# Designing a nanobody against a DUF3846 domain-containing protein

The target is a DUF3846 domain-containing protein.

Target sequence: MAEIIKTNGTRQSVQPANGTDFTLKEMQAIVGGDIELVFLNETEIMVVNEEGKINDLAYNSAATRIFKENHPSVSDYIVGDVLVCDNKQIK

Starting nanobody sequence: QLQLVESGGGLVQAGGSLRLSCTASGSNYAMGWFRQGPGKEREFVAYITRSLLTPYYADSVKGRFTISRDNAKNTLYLQMNSLKSEDTAVYYCAAFDISTLEWAVWGKGTRVTVSS

Co-folded model of the target and the binder:
Amino acid sequence: MAEIIKTNGTRQSVQPANGTDFTLKEMQAIVGGDIELVFLNETEIMVVNEEGKINDLAYNSAATRIFKENHPSVSDYIVGDVLVCDNKQIK
Amino acid sequence: QLQLVESGGGLVQAGGSLRLSCTASGSNYAMGWFRQGPGKEREFVAYITRSLLTPYYADSVKGRFTISRDNAKNTLYLQMNSLKSEDTAVYYCAAFDISTLEWAVWGKGTRVTVSS
Repeated sequence: MAEIIKTNGTRQSVQPANGTDFTLKEMQAIVGGDIELVFLNETEIMVVNEEGKINDLAYNSAATRIFKENHPSVSDYIVGDVLVCDNKQIK
Repeated sequence: QLQLVESGGGLVQAGGSLRLSCTASGSNYAMGWFRQGPGKEREFVAYITRSLLTPYYADSVKGRFTISRDNAKNTLYLQMNSLKSEDTAVYYCAAFDISTLEWAVWGKGTRVTVSS
């Protein structure tokens, strides 16, 4: 139910190490820095690098498409590797 | 220590509008609004991220309420339009602490009363 979406378009299934929820350190490792939680809908969250644009992380077209599908009125975009997971997998 | 102070509550007729403000003593948080109606549990209203400024709304307010923030002024806003009697509640500003993954800081609330 959880997926890493990389900037090269690769999607990788992932599970939290404890079997139930991702820790802050796990999420930070995935995105490569401090995180920001973006609610996509009632059940899904996208975890993004909070400073990805400042640090010039690469554009993530797959993540941006998912983000815009859920937030069509927002004129922003996603950079860096991200995690998409169920909101229950984040405490 | 972060402190949150809400303002802008009051009495308004159904169908009317009201704008709430929340001033924070610091700025490094995702922020949101919650409310607690008479005899009810506190419920989520809206959330906005710090950097992407991406809003998310409870279904009950979607299309009627708009959350926004001004990071330069450390101020969170909730524009409430088309108010209904069921929107009557004490509205709380809250800050999400990413280091603990909790809604860690809460204001004391501002009362909104919607009369028919």

Every structure and every change in binding described here is a computational prediction, not a measurement.

## Around the target's H71 and M27

Problem: Binder P55 only grazes the target's H71 and V74. What does P55W do?

Solution: The variant is predicted to bind more weakly, so the starting design remains the baseline. No reliable placement emerges for it, perhaps because tryptophan is too bulky here or because proline helps shape the binder's loop.

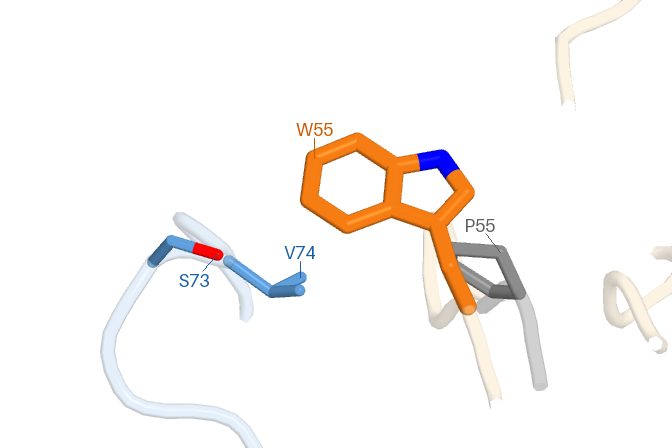
P55W near target S73 and V74, with the old side chain gray, the new one orange and target residues blue. Only one of the repeated predictions is pictured each time, with dashes for its possible hydrogen bonds; only those that persist from model to model count as bonds in the text.

Problem: Binder T54 rests against target V38, F67 and H71, while binder I98 touches target I35 and L37. How do T54V and I98L fare together?

Solution: Predicted binding is about the same, and neither mutation is kept. V54 has the same partners as threonine, suggesting that the hydroxyl is dispensable. L98 retains target L37 but loses I35.

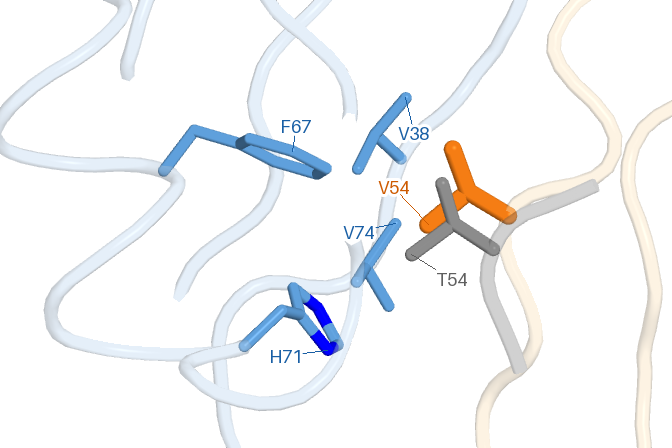
T54V beside target V38, F67, H71 and V74.

Problem: Binder L52 touches target D76 and hydrogen-bonds through its backbone to target E36. Binder L101 lies against target M27. What follows from L52S with L101W?

Solution: The pair underperforms in silico and is dropped. Its position on the target is uncertain, so contacts cannot show which mutation is responsible.

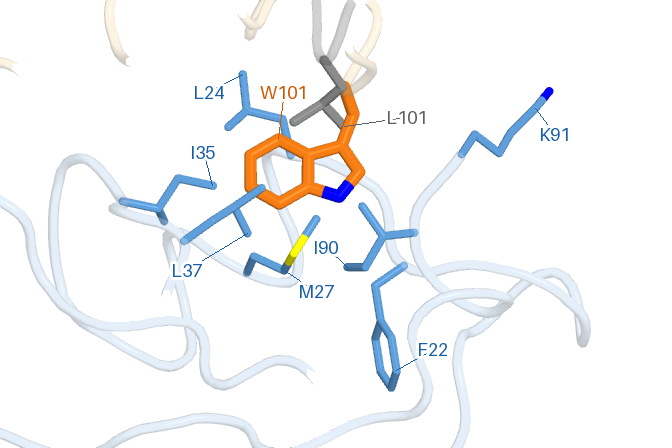
L101W among target residues including F22, L24, M27, I35 and L37.

## The acidic patch at target E36 and E50

Problem: Binder R50 lies against target E50 and forms a salt bridge with it, while its backbone hydrogen-bonds to target E36. What does R50K change?

Solution: Predicted binding hardly moves, and the baseline keeps arginine. Lysine loses the packing but preserves the salt bridge and backbone bond, so either positive side chain seems to serve.

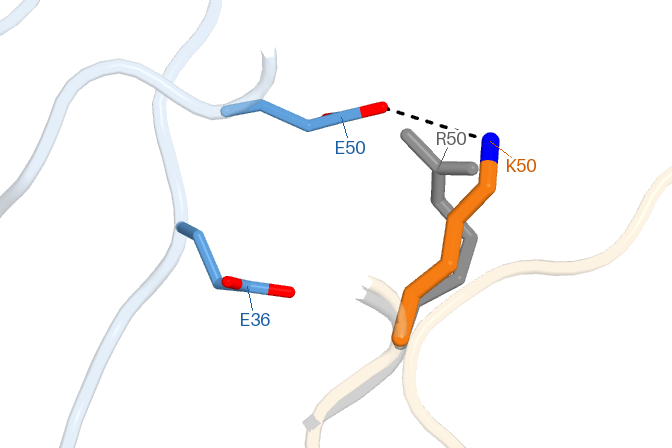
R50K with target E36 and E50.

Problem: Binder T49 sits against target E36 and V38. What happens when T49S removes its methyl group?

Solution: This step is level with the baseline in silico and is not kept. Serine loses target V38 but hydrogen-bonds to E36, which also gains contacts with binder S51 and L52. The gains and the loss may cancel.

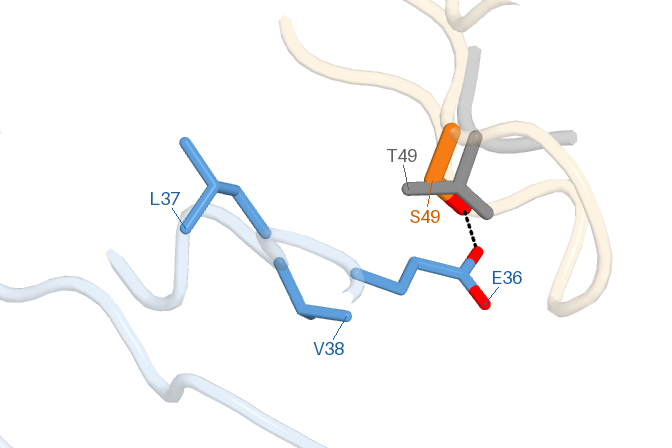
T49S next to target E36, L37 and V38.

## The surfaces around target D76 and F39

Problem: Binder L52 meets target E36 and D76. Binder Y56 leans on target F39 and N41 and hydrogen-bonds to the backbone of N41 and E42. What comes of combining L52Y and Y56W?

Solution: The variant is predicted to bind more tightly and becomes the baseline. Y52 keeps leucine's contacts, reaches target V48, K53 and I78, and hydrogen-bonds to the backbone of target V79. W56 gives up tyrosine's hydrogen bonds and lies across target F39, N41 and E42, while binder S51 settles against target E50. The wider reach of Y52 plausibly helps, but this step does not separate the mutations.

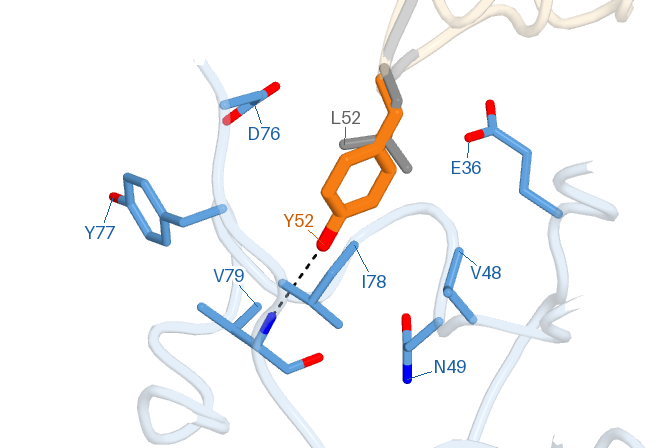
L52Y among target residues including V48, D76, I78 and V79.

Problem: Binder Y52 now spans target V48, K53, D76 and I78, with hydrogen bonds to E36 and V79. How does Y52P compare?

Solution: It is predicted to bind far worse, with no dependable bound structure, so tyrosine stays. Proline lacks both the aromatic ring and a backbone NH, which probably costs packing as well as the bond to target E36.

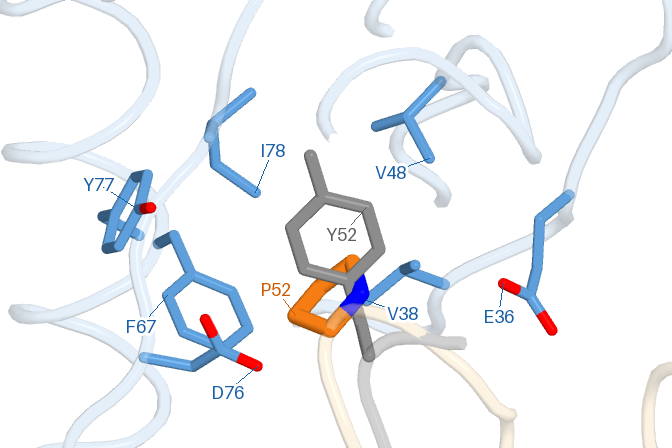
Y52P with nearby target residues including E36, V48, D76 and I78.

Problem: Binder W56 covers target F39, N41 and E42. What is the effect of W56K?

Solution: Lysine underperforms by a wide margin in silico and is discarded. The complex cannot be modelled with confidence. A flexible, charged chain is likely a poor substitute for a broad ring against target F39, even with the acidic E42 nearby.

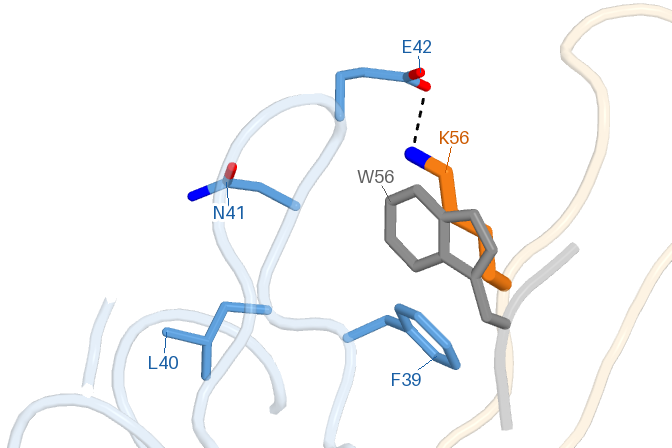
W56K alongside target F39, L40, N41 and E42.

Problem: Binder S51 hydrogen-bonds to target E36 and the backbone of E50, and its neighbour Y52 touches target V48, K53, D76 and I78. What do S51R and Y52L do together?

Solution: They are predicted to bind about as well as the baseline, which stands. R51 lies against target E36 and E50 and forms a salt bridge with E51. L52 keeps only target I78 and the backbone bond to E36, and binder T49 and R50 lose some packing. The salt bridge may offset those losses.

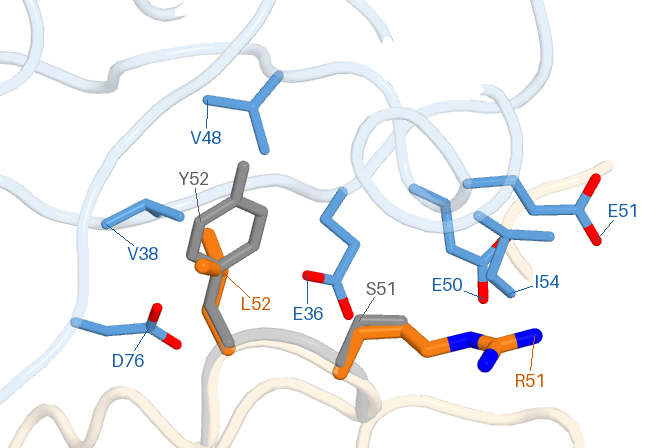
S51R and Y52L near target residues including E36, V48, E50 and E51.

Problem: Binder T54 contacts target V38, F67 and H71, and binder W56 contacts target F39, N41 and E42. Where does T54I with W56Y land?

Solution: The computed result is essentially a tie, and neither is adopted. I54 touches the same residues as threonine. Y56 recovers its hydrogen bonds to the target backbone at N41 and E42, while binder Y52 loses target D76. Those bonds may compensate for the smaller ring at 56.

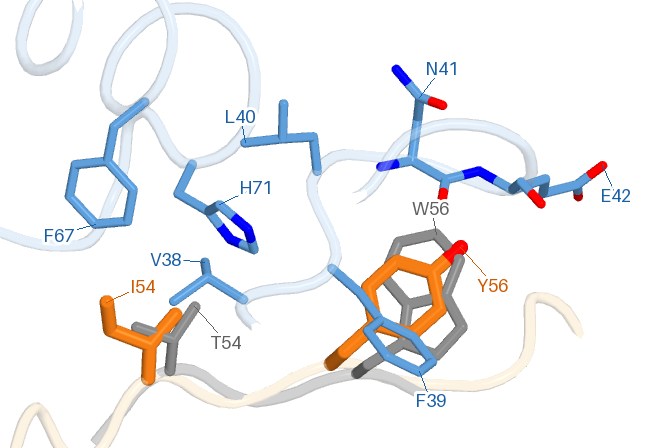
T54I and W56Y with target residues including V38, F39, N41, E42, F67 and H71.

Problem: Binder T54 still faces target V38, F67 and H71, and binder F96 rests on target L37. How about T54W with F96Y?

Solution: This pair outperforms the baseline in silico, and both mutations carry forward. W54 keeps target V38 and F67, trades H71 for D76 and I78, and hydrogen-bonds to D76. Y96 stays on target L37. Tryptophan may fill this largely hydrophobic patch more fully than the smaller side chains, although its contribution is not isolated.

The neighbours shift too. Binder T49 gains a hydrogen bond to target E36, and binder Y52 leaves target D76 while gaining E50 and the backbone of N49. Binder R50 and S51 each lose some contact with target E50.

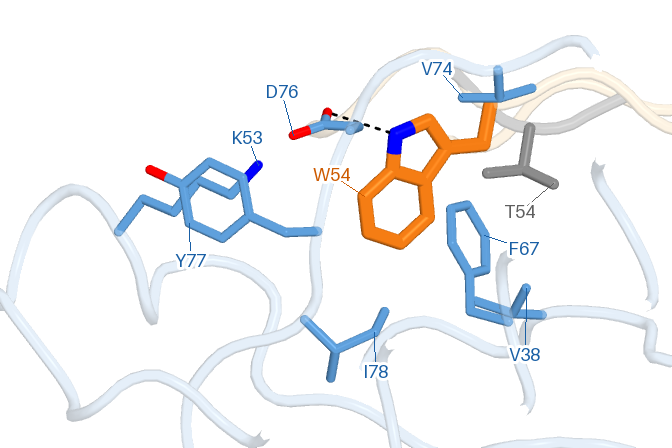
T54W among target residues including V38, F67, D76 and I78.

## Along the target's F39 to E42 stretch

Problem: In this baseline, binder W56 touches target F39, L40, N41 and H71, while binder R50 retains its salt bridge to target E50. What results from R50F with W56H?

Solution: Much weaker binding is predicted, and the pair is set aside. No trustworthy arrangement emerges. Losing the salt bridge, shrinking the ring at 56, or both could be the cause.

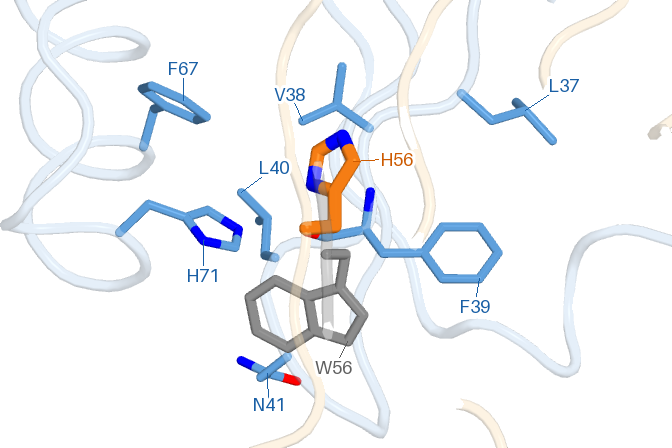
W56H near target residues including F39, L40, N41 and H71.

Problem: With binder W56 against target F39, L40, N41 and H71, what does W56Y do alone?

Solution: There is little difference in silico, so tryptophan remains. Tyrosine loses target L40 but hydrogen-bonds to the backbone of N41 and E42. The two rings appear to be comparable options, one offering more surface and the other a well-placed hydroxyl.

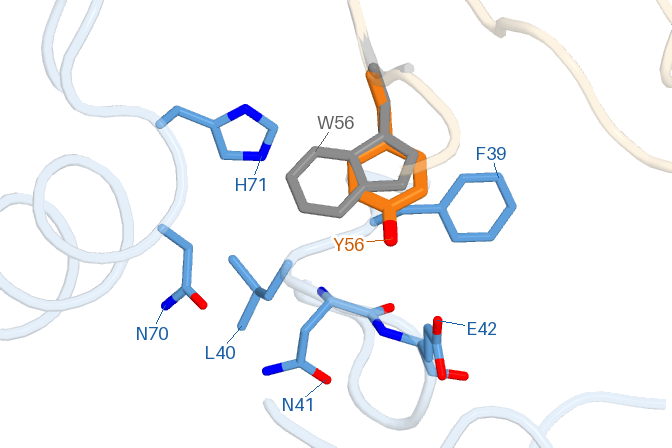
W56Y beside target F39, L40, N41, E42, N70 and H71.

Problem: W56V replaces the same binder tryptophan, lying on target F39, L40, N41 and H71, with a branched hydrophobic side chain. How does it fare?

Solution: The variant is predicted to bind far more weakly and is not kept. Its binding geometry is unresolved, but valine is probably too short to cover this surface. Hydrophobicity alone does not seem to be enough.

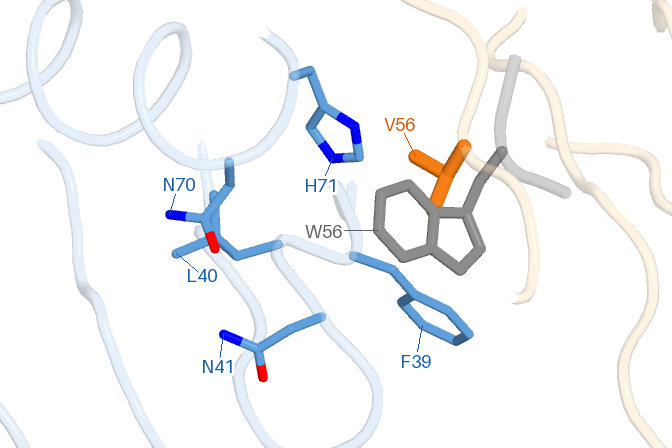
W56V with target F39, L40, N41, N70 and H71.

## Around target L37 and the E50 loop

Problem: Binder S51 now touches target E50 and hydrogen-bonds through its backbone to target E36. What does S51V bring?

Solution: Valine is predicted to bind better and joins the baseline. It keeps those contacts and adds packing against target E36, while binder Y52 gains a hydrogen bond to the backbone of target E50. Serine's hydroxyl had no apparent target partner left, so a nonpolar group may make better use of the glutamates' carbon chains.

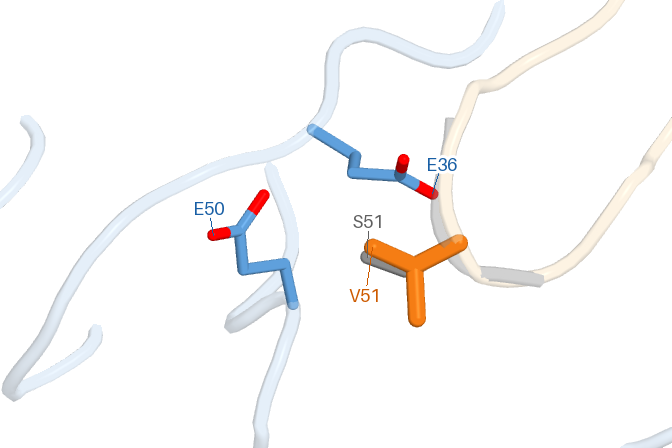
S51V with target E36 and E50.

Problem: Binder Y47 touches target F39 and hydrogen-bonds to the backbone of L37. Binder Y52 lies against target V48, E50 and K53, bonding to E36 and the backbone of N49, E50 and G52. What happens with Y47F and Y52D?

Solution: The pair underperforms heavily in silico, leaving the baseline unchanged. Without a credible model of the complex, the reasons are tentative. Phenylalanine lacks the hydroxyl that presumably bonds to target L37, and aspartate replaces a ring with a negative charge near target E36 and E50. Either could hurt.

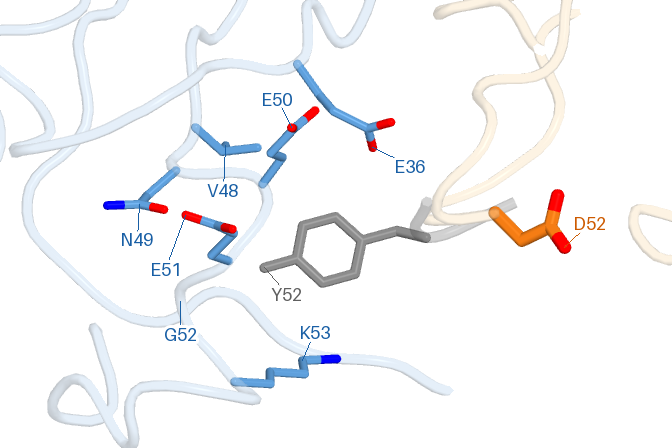
Y52D, laid onto the earlier design's pose, near target residues including E36, V48, E50 and K53.

## The whole interface

The best design carries S51V, L52Y, T54W, Y56W and F96Y. It is predicted to bind far better than the starting nanobody, and its interface is modelled with confidence.

Final sequence: QLQLVESGGGLVQAGGSLRLSCTASGSNYAMGWFRQGPGKEREFVAYITRVYLWPWYADSVKGRFTISRDNAKNTLYLQMNSLKSEDTAVYYCAAYDISTLEWAVWGKGTRVTVSS

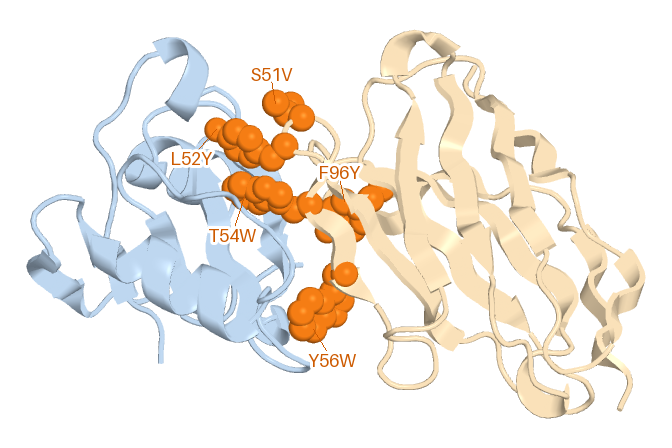
The final complex, with the target pale blue, the binder pale orange and side chains that differ from the start as orange spheres.

The predictions favor a binder whose backbone at 50 to 52 hydrogen-bonds to target E36, with a small hydroxyl-bearing residue at 49. Arginine or lysine at binder 50 pairs with target E50, and valine at 51 is preferred to serine.

They also favor large rings nearby. Tyrosine at binder 52 combines packing with bonds to the target backbone, and tryptophan at 54 reaches target V38, F67, D76 and I78. Each arrived with another mutation, however, and leucine at 52 holds level when paired with S51R. The evidence is clearest at binder 56, where tryptophan or tyrosine suits the surface around target F39.

Binder Y47, Y96 and I98 meet target L37, and binder L101 meets M27, I90 and K91, though none of these positions is tested alone.

The predictions argue against proline at binder 52, tryptophan at 55, and lysine or valine at 56. They also disfavor L52S with L101W, R50F with W56H, and Y47F with Y52D, without showing which member of each pair is responsible.